The target is a peroxiredoxin family protein from Pseudomonadota, and the sequence shown may be only one domain of it. Peroxiredoxins are best known as enzymes that break down peroxides. The binder is an antibody Fv, a heavy and a light variable domain, and each chain is numbered sequentially from its first residue.

Target sequence: MSSKPLYVMLCSGEHEKIQLAAMVASVAAVSDRPVEVFVTMNAVLAFERGKSPAERYQGGHFHEMFKTQNVPDAIELFGQGKMLGEMKMWVCSMVLDLKHWDHDKHLTEDLFDGPMGLAKFLADSEGGELITI

Starting design, heavy then light: VH: EVQLQESGPSLVKPSQTLSLTCSVTGDSITSRLRSWIRKFPGNKLEYMGYISNDGKTTYHPSLKSRISITRDTSKNQYYLQLNSVTTEDTATYYCARGNFKYWGQGTSVTVSS VL: DIVLTQSPATLSVTPGDSVSLSCRASQSVFGLLHWYQQKSHESPRLLIKYASALESGIPSRFSGSGSGTDFTLSINSVETEDFGMYFCQQFPTMKFTFGGGTKLEIK

This is the structural model for those sequences.
């Protein structure tokens, strides 16, 4: 049995919170640890298609520092984690319904594996470690 | 367990195309990013490029005009083509998976007349 | 592009010695740096992930440290099977840059 799966519930739209989630998920995935990320609430808005790093985040004390210090962007880190390791990215189906969005039209291209309900995500997470950011 | 194995010619003439195959067992080549790396005489490693799990490619800028990485998912193989080779392309060529934990054993290629 | 500079180029030691190998990045890599060993006639082997996390199956005499731009691989009490090449690699920008390597050889 390899590493215990990691389940990340990503709720915050703040730049440093999303940045931390991306770092945690990509580091774990690249280390051959299975990772599943559930993007919900405010965090979904950061993944809207067409938004630049300057536009996608909802504040955060580190926002300006990340922009000026050549820090790898969180969306790119999530993408790298999926390409380099075992990572699944899910978006909350309730938020999609509220926004009248399709994940394959309105969210970051080629990042999400599909919509996911909270009940299923929690059930899947019983076999691993669950964190909320 | 994941295994990668390089195969192809050991000698290629200048100006020809170097073609190598990486055969993969133990997982699907679409599960992770697949890379080609080479080691020159003098023990320098150069990352050459990759094919991602969705089939998109990215190449080292110095090689971009003459490198091609492709795959055949039905055979679970991916390939390197390097056009217009010179003696400076003499190296040991490796295929590797995603996080570079799994490497092939390497195949030595000499470019000479 | 991020350049990784390893020093020294060659390090000659006697088994039992403790050694440190340096890797310096031209800009911060935010701790996203790996170390590899390559013995003669073998493929590279991953030793250290993310500057300091030991890969499963690697002896505890290996350790890694550093942050920002300056990273160190340490070998406590070198054994005869440790001789060979050591490479650092940065990881987060999909450019996968390798350092020039350090050769660890018997004195």
């Amino acid at each position: 049995m390899s590493s215990k799966p990691l389940y990340v519930m990503l709720c915050s739209g703040e730049h440093e919170k999303i940045q931390l989630a991306a770092m945690v998920a990509s580091v774990a995935a690249v280390s051959d640890r299975p990772v599943e990320v559930f993007v919900t609430m405010n965090a979904v808005l950061a993944f809207e298609r067409g938004k630049s790093p300057a536009e996608r985040y909802q504040g955060g004390h580190f926002h300006e520092m990340f922009k000026t210090q050549n820090v790898p962007d969180a969306i790119e880190l999530f993408g790298q984690g999926k390409m380099l390791g075992e990572m699944k990215m899910w978006v909350c189906s309730m938020v999609l319904d509220l926004k009248h969005w399709d994940h394959d039209k309105h969210l970051t291209e080629d990042l999400f594996d599909g919509p996911m309900g909270l009940a299923k995500f929690l059930a899947d997470s019983e076999g691993g470690e669950l964190i909320t950011i | 367990e994941v295994q990668l194995q390089e195969s192809g010619p050991s000698l290629v003439k200048p100006s020809q195309t170097l073609s190598l195959t990486c055969s993969v067992t133990g997982d699907s080549i679409t599960s992770r990013l697949r890379s080609w790396i080479r080691k020159f005489p003098g023990n320098k490693l150069e990352y050459m490029g990759y094919i991602s799990n969705d089939g998109k490619t990215t190449y080292h800028p110095s090689l971009k005009s003459r490198i091609s990485i492709t795959r055949d998912t039905s055979k679970n193989q991916y390939y390197l083509q390097l056009n217009s080779v010179t003696t400076e392309d003499t190296a040991t060529y490796y295929c590797a998976r995603g996080n570079f934990k799994y490497w092939g054993q390497g195949t030595s290629v000499t470019v000479s007349s | 592009d991020i350049v990784l500079t390893q020093s020294p180029a060659t390090l000659s030691v006697t088994p039992g010695d403790s050694v440190s190998l340096s890797c310096r990045a031209s800009q911060s890599v935010f701790g996203l740096l790996h170390w590899y060993q390559q013995k003669s006639h073998e493929s590279p082997r991953l030793l250290i992930k993310y500057a300091s996390a030991l890969e499963s199956g690697i002896p505890s005499r290996f350790s890694g440290s550093g942050s920002g731009t300056d990273f160190t691989l340490s070998i406590n009490s070198v054994e005869t099977e440790d001789f060979g090449m050591y490479f650092c690699q940065q990881f987060p920008t999909m450019k996968f840059t390798f350092g020039g390597g350090t050769k660890l050889e018997i004195k």

The site on the target combines helix, strand and loop. Ser26, Val27, Val30 and Ser31 lie in helical stretches, as do Gln69, Glu76, Leu77, Gln80, Lys82, Met83 and Leu84. Glu86 is in a strand, while Asp32, Asn70, Val71, Pro72, Gly85 and Asp110 are in loops. The surface therefore offers greasy patches edged with acids. In the starting design, the heavy chain covers Met83 to Glu86 and reaches Asp32, and the light chain covers Val27, Val30 and the stretch from Asn70 to Pro72.

Every structure here is predicted, and each verdict on binding comes from scoring those modelled interfaces, not from an experiment. The starting design is the first incumbent, and a variant replaces it only when it ranks better.

Q: The first variant carries heavy S52D in CDR-H2, trading a small polar residue for an acid. Does it help?

A: No, it is a poorer predicted binder, and the incumbent stays. Ser52 only grazes the target's Met83, and the model finds no dependable placement for Asp52. A likely reason is that a negative charge gains nothing beside a nonpolar methionine.

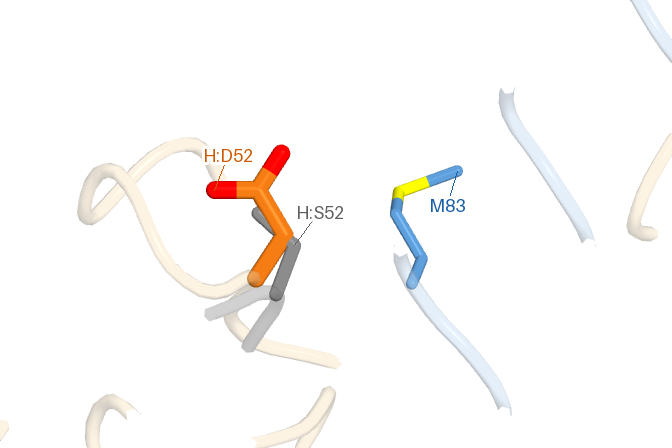
Close-up of heavy S52D, with the old side chain in gray, the new one in orange and the target's Met83 in blue. The close-ups each come from a single predicted structure, whose polar contacts are dashed; a bond that most other predictions lack is treated as absent in the text.

Q: Next, heavy N53I in CDR-H2 is paired with light K49S in the framework. What does the pair do to the incumbent?

A: Very little: both substitutions together are predicted to be tolerated, with no real gain, so the incumbent is kept. Heavy Asn53 lightly touches the target's Lys82, and Ile53 does the same. Light Lys49 has a faint contact with Ser31 that Ser49 does not hold. Probably neither residue had much contact to lose.

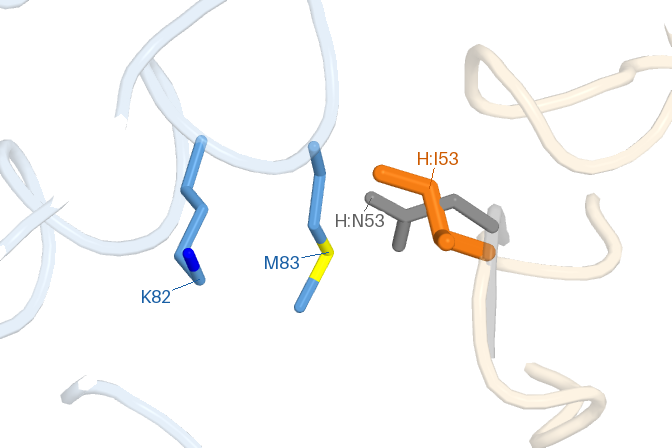
Close-up of heavy N53I, with the target's Lys82 and Met83.

Q: Heavy S31P puts a proline into CDR-H1. How does this variant compare with the incumbent?

A: The predicted effect is negative, and the substitution is dropped. Ser31 has no lasting contact with the target, and Pro31 is not placed reliably, so contacts alone do not explain the loss. Proline restricts the backbone, which may disturb the loop that carries Arg32 and Leu33.

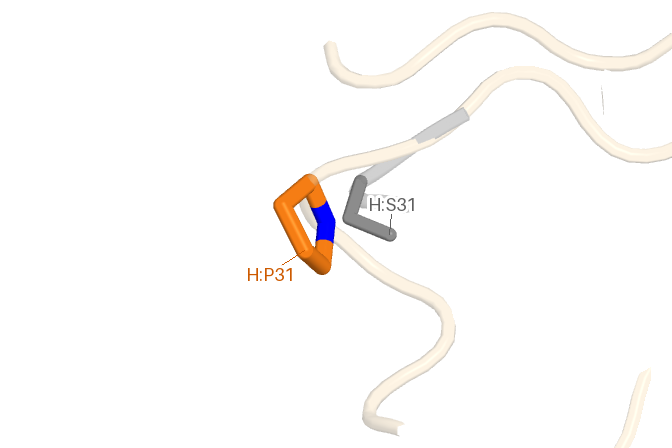
Close-up of heavy S31P, where no target residue is close enough to be drawn.

Q: Light T93K, in CDR-L3, swaps a short polar side chain for a long, positively charged one. Is that an improvement?

A: Yes, predicted affinity increases, and this variant becomes the incumbent. Thr93 merely brushes the target's Gln80, whereas Lys93 hydrogen-bonds to Asn70. The backbone hydrogen bond from light Pro92 to Gln80 disappears, yet the balance is favorable. The longer side chain probably helps by reaching a polar partner that threonine does not.

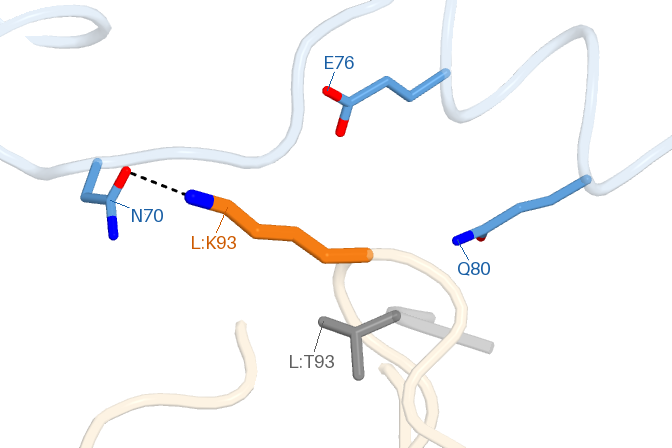
Close-up of light T93K, with the target's Asn70, Glu76 and Gln80.

Q: On the incumbent with Lys93, heavy K101H in CDR-H3 is combined with light F96V in CDR-L3. What follows?

A: The pair is predicted to be strongly damaging, and the incumbent is unchanged. Heavy Lys101 forms a salt bridge with the target's Asp32, and light Phe96 packs against Leu84. Neither His101 nor Val96 is placed with confidence. Losing a charge pair and an aromatic surface together could explain the drop, but this variant cannot divide the blame.

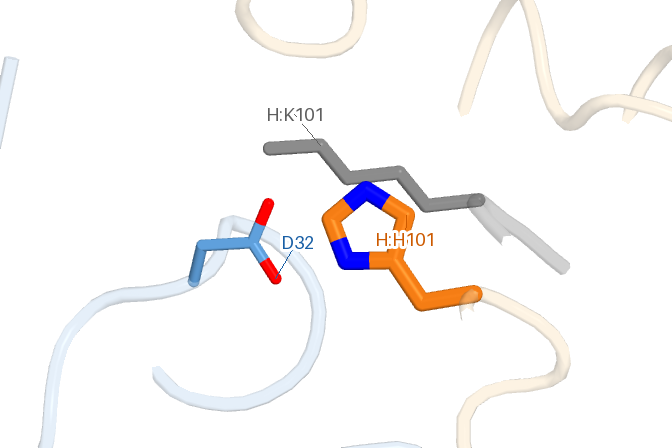
Close-up of heavy K101H, with the target's Asp32.

Q: Heavy K101H appears again, now with light Y50K in CDR-L2. Does the new partner change the result?

A: Not for the better: predicted affinity again falls far below the incumbent's, which remains in place. Light Tyr50 hydrogen-bonds to the backbone of the target's Ser26 and packs on Val27 and Val30, while heavy Lys101 pairs with Asp32. The model trusts no position for either replacement. A charged lysine is probably a poor match for the two valines, though the share owed to each substitution stays unknown.

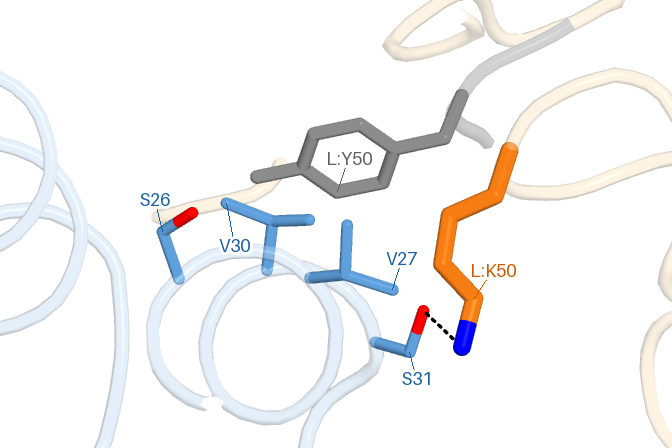
Close-up of light Y50K, with the target's Ser26, Val27, Val30 and Ser31.

Q: Heavy D54N, in CDR-H2, removes a negative charge while keeping nearly the same size. What is the prediction?

A: It is predicted to be advantageous, and Asn54 joins Lys93 in the incumbent. Asp54 sits close to the target's Asp110, a residue of the same charge. Asn54 instead hydrogen-bonds to Asp110 and packs against it. Relief from repulsion between two acids is the likely reason.

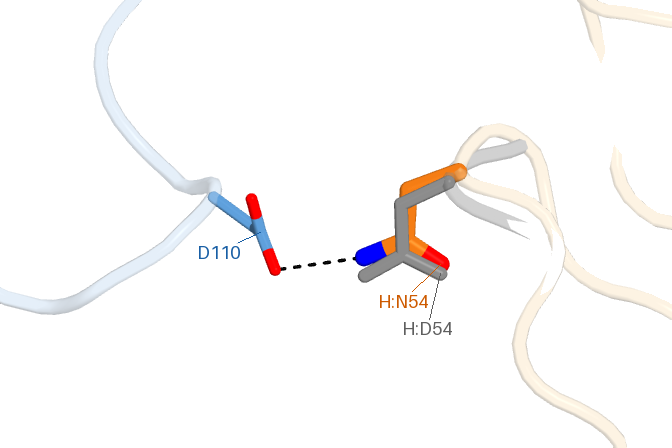
Close-up of heavy D54N, with the target's Asp110.

Q: Two polar heavy-chain residues turn greasy at once: R32L in CDR-H1 and N99L in CDR-H3. Is the exchange worthwhile?

A: It is expected to hurt, so the incumbent holds. Arg32 hydrogen-bonds to the backbone of the target's Gly85 and packs on Gly85 and Glu86; Leu32 packs on Leu84 and Gly85 only. Asn99 hydrogen-bonds to Asp32 and to the backbone of Val30, and shares a backbone-to-backbone hydrogen bond with Leu84; Leu99 keeps just packing on Val30. On the light chain, Phe91 gains packing on Gln80 and Leu84, but Tyr50, Lys93 and Phe96 each lose a contact. Leucine side chains cannot replace the lost polar bonds, a plausible cause, though the two substitutions are not separated.

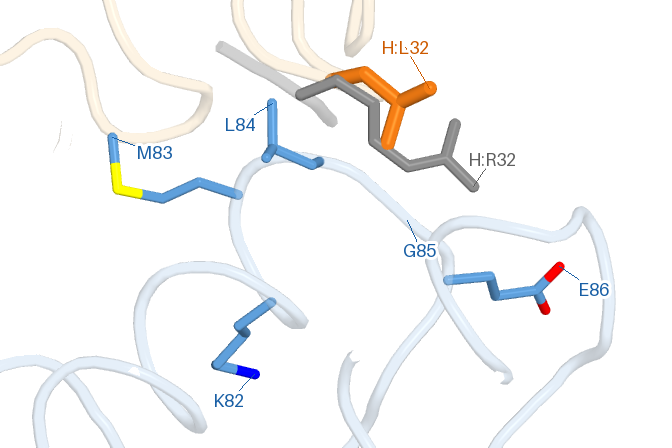
Close-up of heavy R32L, with the target's Lys82, Met83, Leu84, Gly85 and Glu86.

Q: Heavy R32E, alone this time, reverses the charge at that CDR-H1 position. How does it fare?

A: Far worse than the incumbent, which is retained; the substitution is predicted to be severely damaging. The hydrogen bond from Arg32 to the backbone of Gly85 and its packing on Gly85 and Glu86 have no trustworthy counterpart with Glu32. An acid facing the target's Glu86 probably meets repulsion where arginine finds an opposite charge.

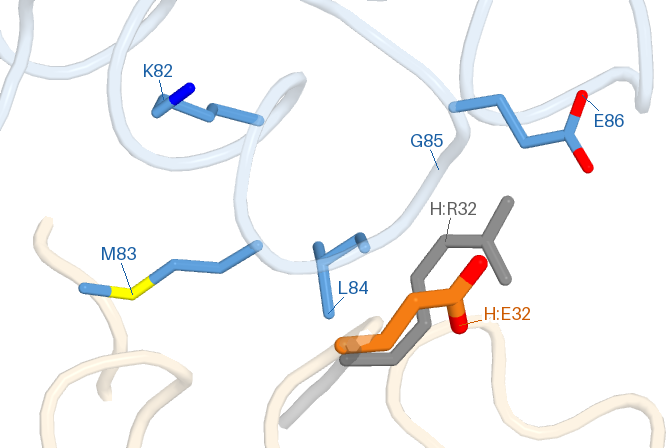
Close-up of heavy R32E, with the target's Lys82, Met83, Leu84, Gly85 and Glu86.

Q: The light chain takes L32M in CDR-L1 and P92L in CDR-L3 together. Better or worse?

A: Better: the predicted effect is positive, and both substitutions enter the incumbent. Met32 lightly touches the target's Pro72, Leu77 and Gln80, just as Leu32 does. Leu92 packs on Pro72, which Pro92 only skims. In exchange, Tyr50 loses its hydrogen bond to the backbone of Ser26, and Lys93 its salt bridge with Glu76. Added nonpolar contact at Pro72 may contribute, but the pair does not show which substitution matters.

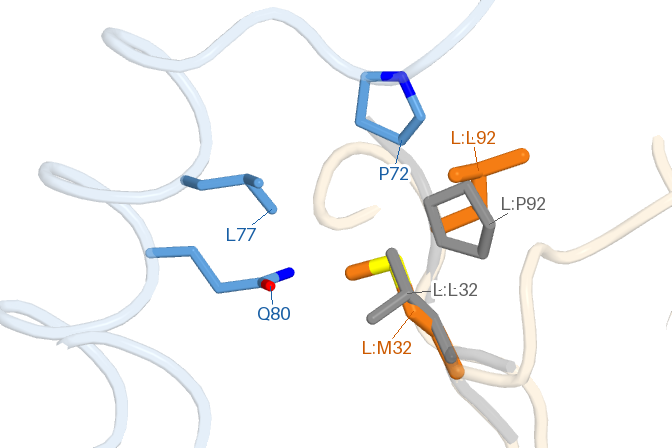
Close-up of light L32M and P92L, with the target's Pro72, Leu77 and Gln80.

Q: Heavy L33F in CDR-H1 arrives with N54D, which restores the acid in CDR-H2. What happens to the incumbent's standing?

A: It is untouched, because this variant is a poorer predicted binder. Phe33 packs on the target's Met83 and Leu84 but lacks the backbone-to-backbone hydrogen bond that Leu33 shares with Met83. Asp54 has no lasting contact, while Asn54 hydrogen-bonds to Asp110. Returning an acid near Asp110 probably costs something; the part played by Phe33 is unclear.

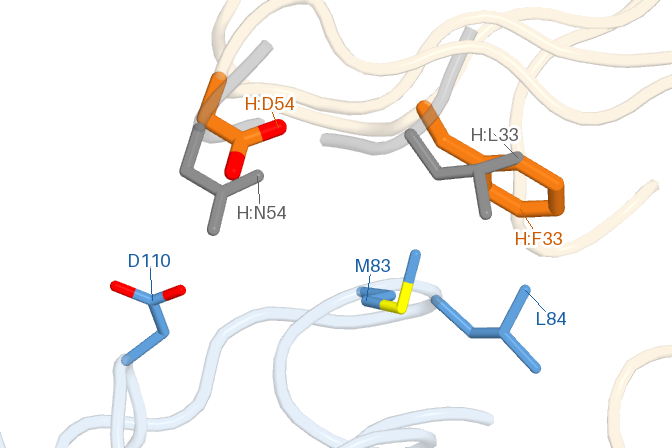
Close-up of heavy L33F and N54D, with the target's Met83, Leu84 and Asp110.

Q: Light L92N puts a polar side chain where Leu92 now sits in CDR-L3. Does the incumbent lose ground?

A: There is no clear change, and Leu92 is kept. Leu92 packs on the target's Pro72, which Asn92 hardly meets. Meanwhile light Met32 comes to pack on Pro72, and Lys93 gains a salt bridge with Glu76. These neighboring gains may compensate for the lost nonpolar contact.

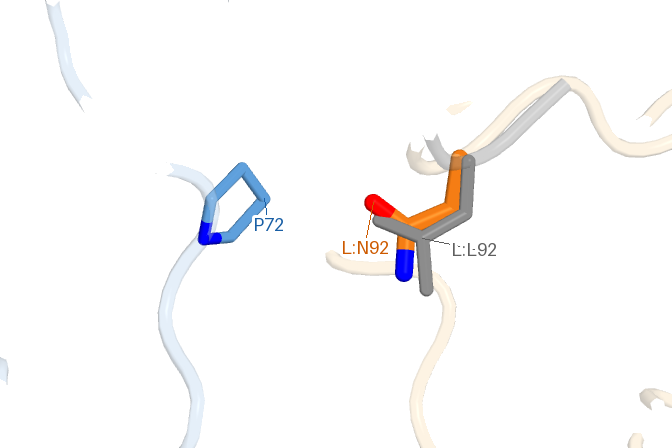
Close-up of light L92N, with the target's Pro72.

Q: Heavy G98W places the largest side chain in CDR-H3, alongside light Q27N in CDR-L1. Does the extra bulk pay off?

A: Predicted affinity decreases, and the incumbent survives. Gly98 barely meets the target's Met83 and Leu84, while Trp98 packs on Asp32, Leu84 and Gly85. Light Gln27 has a weak touch on Asn70 that Asn27 lacks. The added packing does not explain a worse result; a side chain this bulky may strain its surroundings, but the pairing leaves that open.

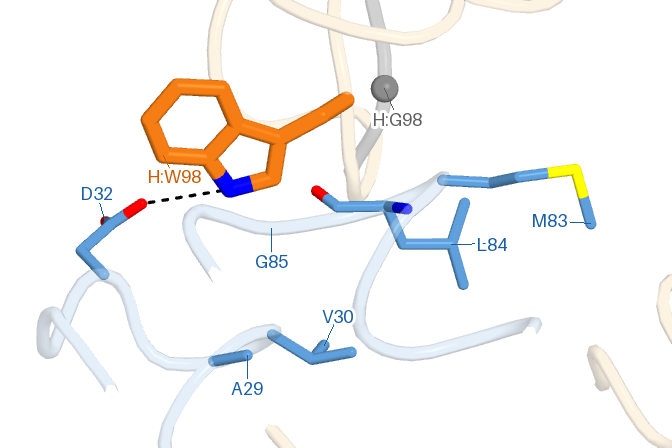
Close-up of heavy G98W, with the target's Ala29, Val30, Asp32, Met83, Leu84 and Gly85.

Q: Heavy K101L, on its own, takes the positive charge out of CDR-H3. How much does it matter?

A: Hardly at all: it is predicted to be tolerated, and the incumbent keeps Lys101. The salt bridge with the target's Asp32 shrinks to a light touch by Leu101. Elsewhere, heavy Asn53 hydrogen-bonds to the backbone of Lys82, light Met32 packs on Leu77, and light Glu55 no longer sits close to the like-charged Asp32. Such changes may offset the lost charge pair.

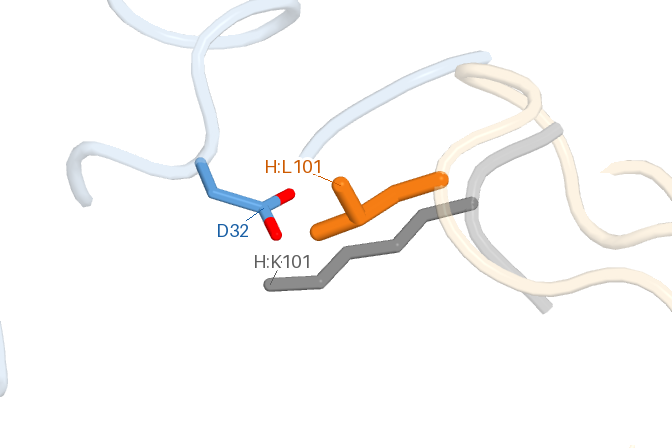
Close-up of heavy K101L, with the target's Asp32.

Q: Light Q27H brings an aromatic ring to CDR-L1. Does the prediction move?

A: Not noticeably; the variant roughly matches the incumbent, which stays. The faint contact of Gln27 with the target's Asn70 is lost with His27, while light Met32 gains packing on Leu77. Position 27 probably contributed too little for its loss to count.

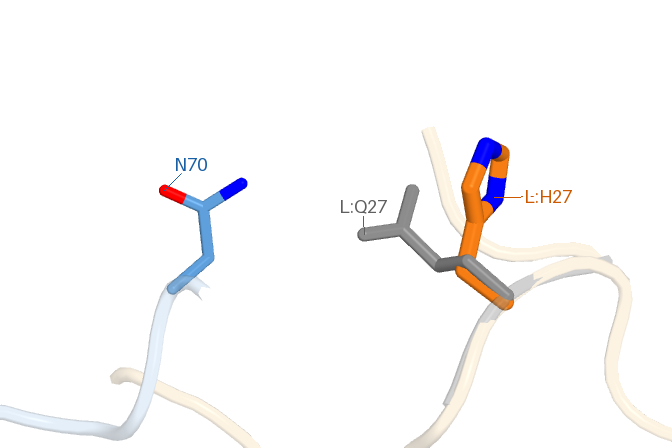
Close-up of light Q27H, with the target's Asn70.

Q: Two larger aromatics enter CDR-L1 together, light F30W and M32F. Do they improve on the incumbent?

A: They leave it about level, so neither is adopted. Phe30 packs on the target's Asn70, Val71 and Pro72; Trp30 packs on Gln69, Val71 and Pro72. Phe32 packs on Pro72, Leu77 and Gln80, which Met32 touches only lightly. The nonpolar surface is perhaps already served well enough that more ring area adds little.

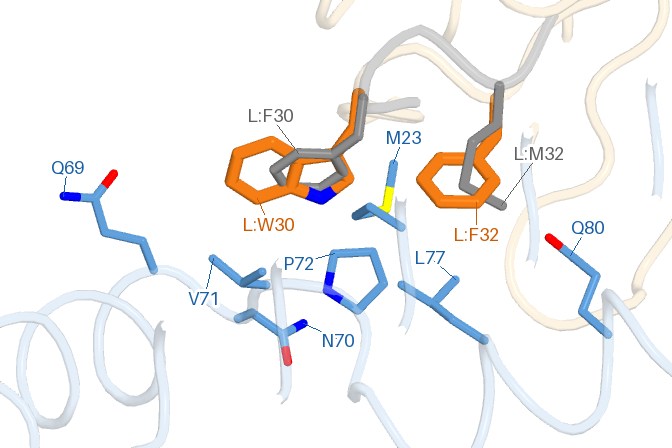
Close-up of light F30W and M32F, with the target's Met23, Gln69, Asn70, Val71, Pro72, Leu77 and Gln80.

Q: Heavy K56R, in CDR-H2, exchanges one positive side chain for another. Is arginine the stronger choice?

A: The prediction shows no meaningful difference, and Lys56 remains. In the incumbent Lys56 has no lasting contact, while Arg56 forms a salt bridge with the target's Asp110. With the charge unchanged, the extra contact evidently adds little to the prediction.

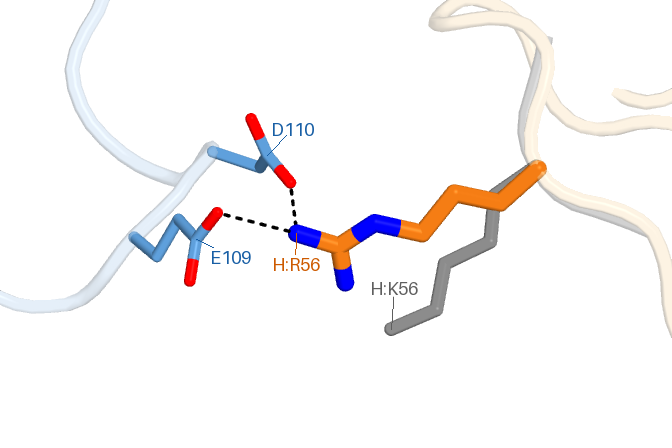
Close-up of heavy K56R, with the target's Glu109 and Asp110.

The best design overall is therefore the incumbent carrying heavy D54N with light T93K, L32M and P92L. Its predicted affinity is far higher than that of the starting design, and its modelled interface is confident.

Final design, heavy then light: VH: EVQLQESGPSLVKPSQTLSLTCSVTGDSITSRLRSWIRKFPGNKLEYMGYISNNGKTTYHPSLKSRISITRDTSKNQYYLQLNSVTTEDTATYYCARGNFKYWGQGTSVTVSS VL: DIVLTQSPATLSVTPGDSVSLSCRASQSVFGMLHWYQQKSHESPRLLIKYASALESGIPSRFSGSGSGTDFTLSINSVETEDFGMYFCQQFLKMKFTFGGGTKLEIK

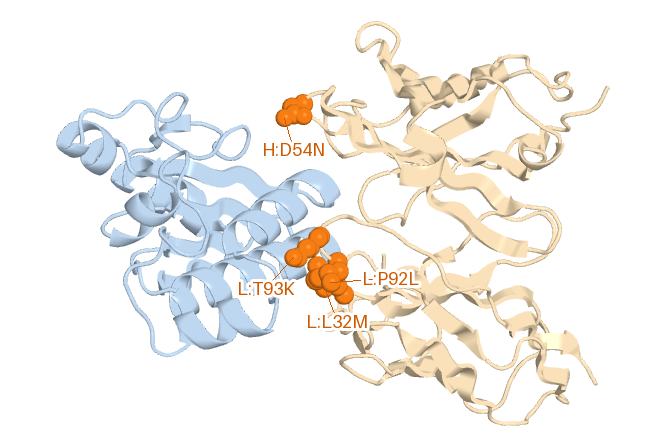
The whole final complex, with the target in pale blue, the binder in pale orange and the side chains that differ from the start as orange spheres.

What does this target want from a binder? The predictions favor a heavy chain that keeps a positive, hydrogen-bonding Arg32 at Gly85 and Glu86; an acid there is the clearest single substitution to avoid. They favor Asn54 over Asp54 beside Asp110. Leu33 at Met83 and Asn99 near Val30, Asp32 and Leu84 look worth keeping, although their replacements were tried only in pairs. An acid at heavy 52 and a proline at heavy 31 are best avoided, and tryptophan at heavy 98 is doubtful. Lys101 can pair with Asp32, but leucine is tolerated there, so that salt bridge does not seem essential; histidine did badly only in company.

On the light chain, the predictions favor a long, positive Lys93 near Asn70 and Glu76. Position 30 suits an aromatic at Val71 and Pro72, and position 32 accepts methionine or phenylalanine. Position 92 takes leucine or asparagine about equally well, so its packing on Pro72 is useful but not required. Tyr50 against Val27 and Val30, and an aromatic at position 96, are sensible to keep, with the caution that their losses were never tested alone. Overall, the modelled site rewards nonpolar side chains on its greasy patches and positive or neutral polar ones near its acids, and more contact does not by itself promise a better prediction.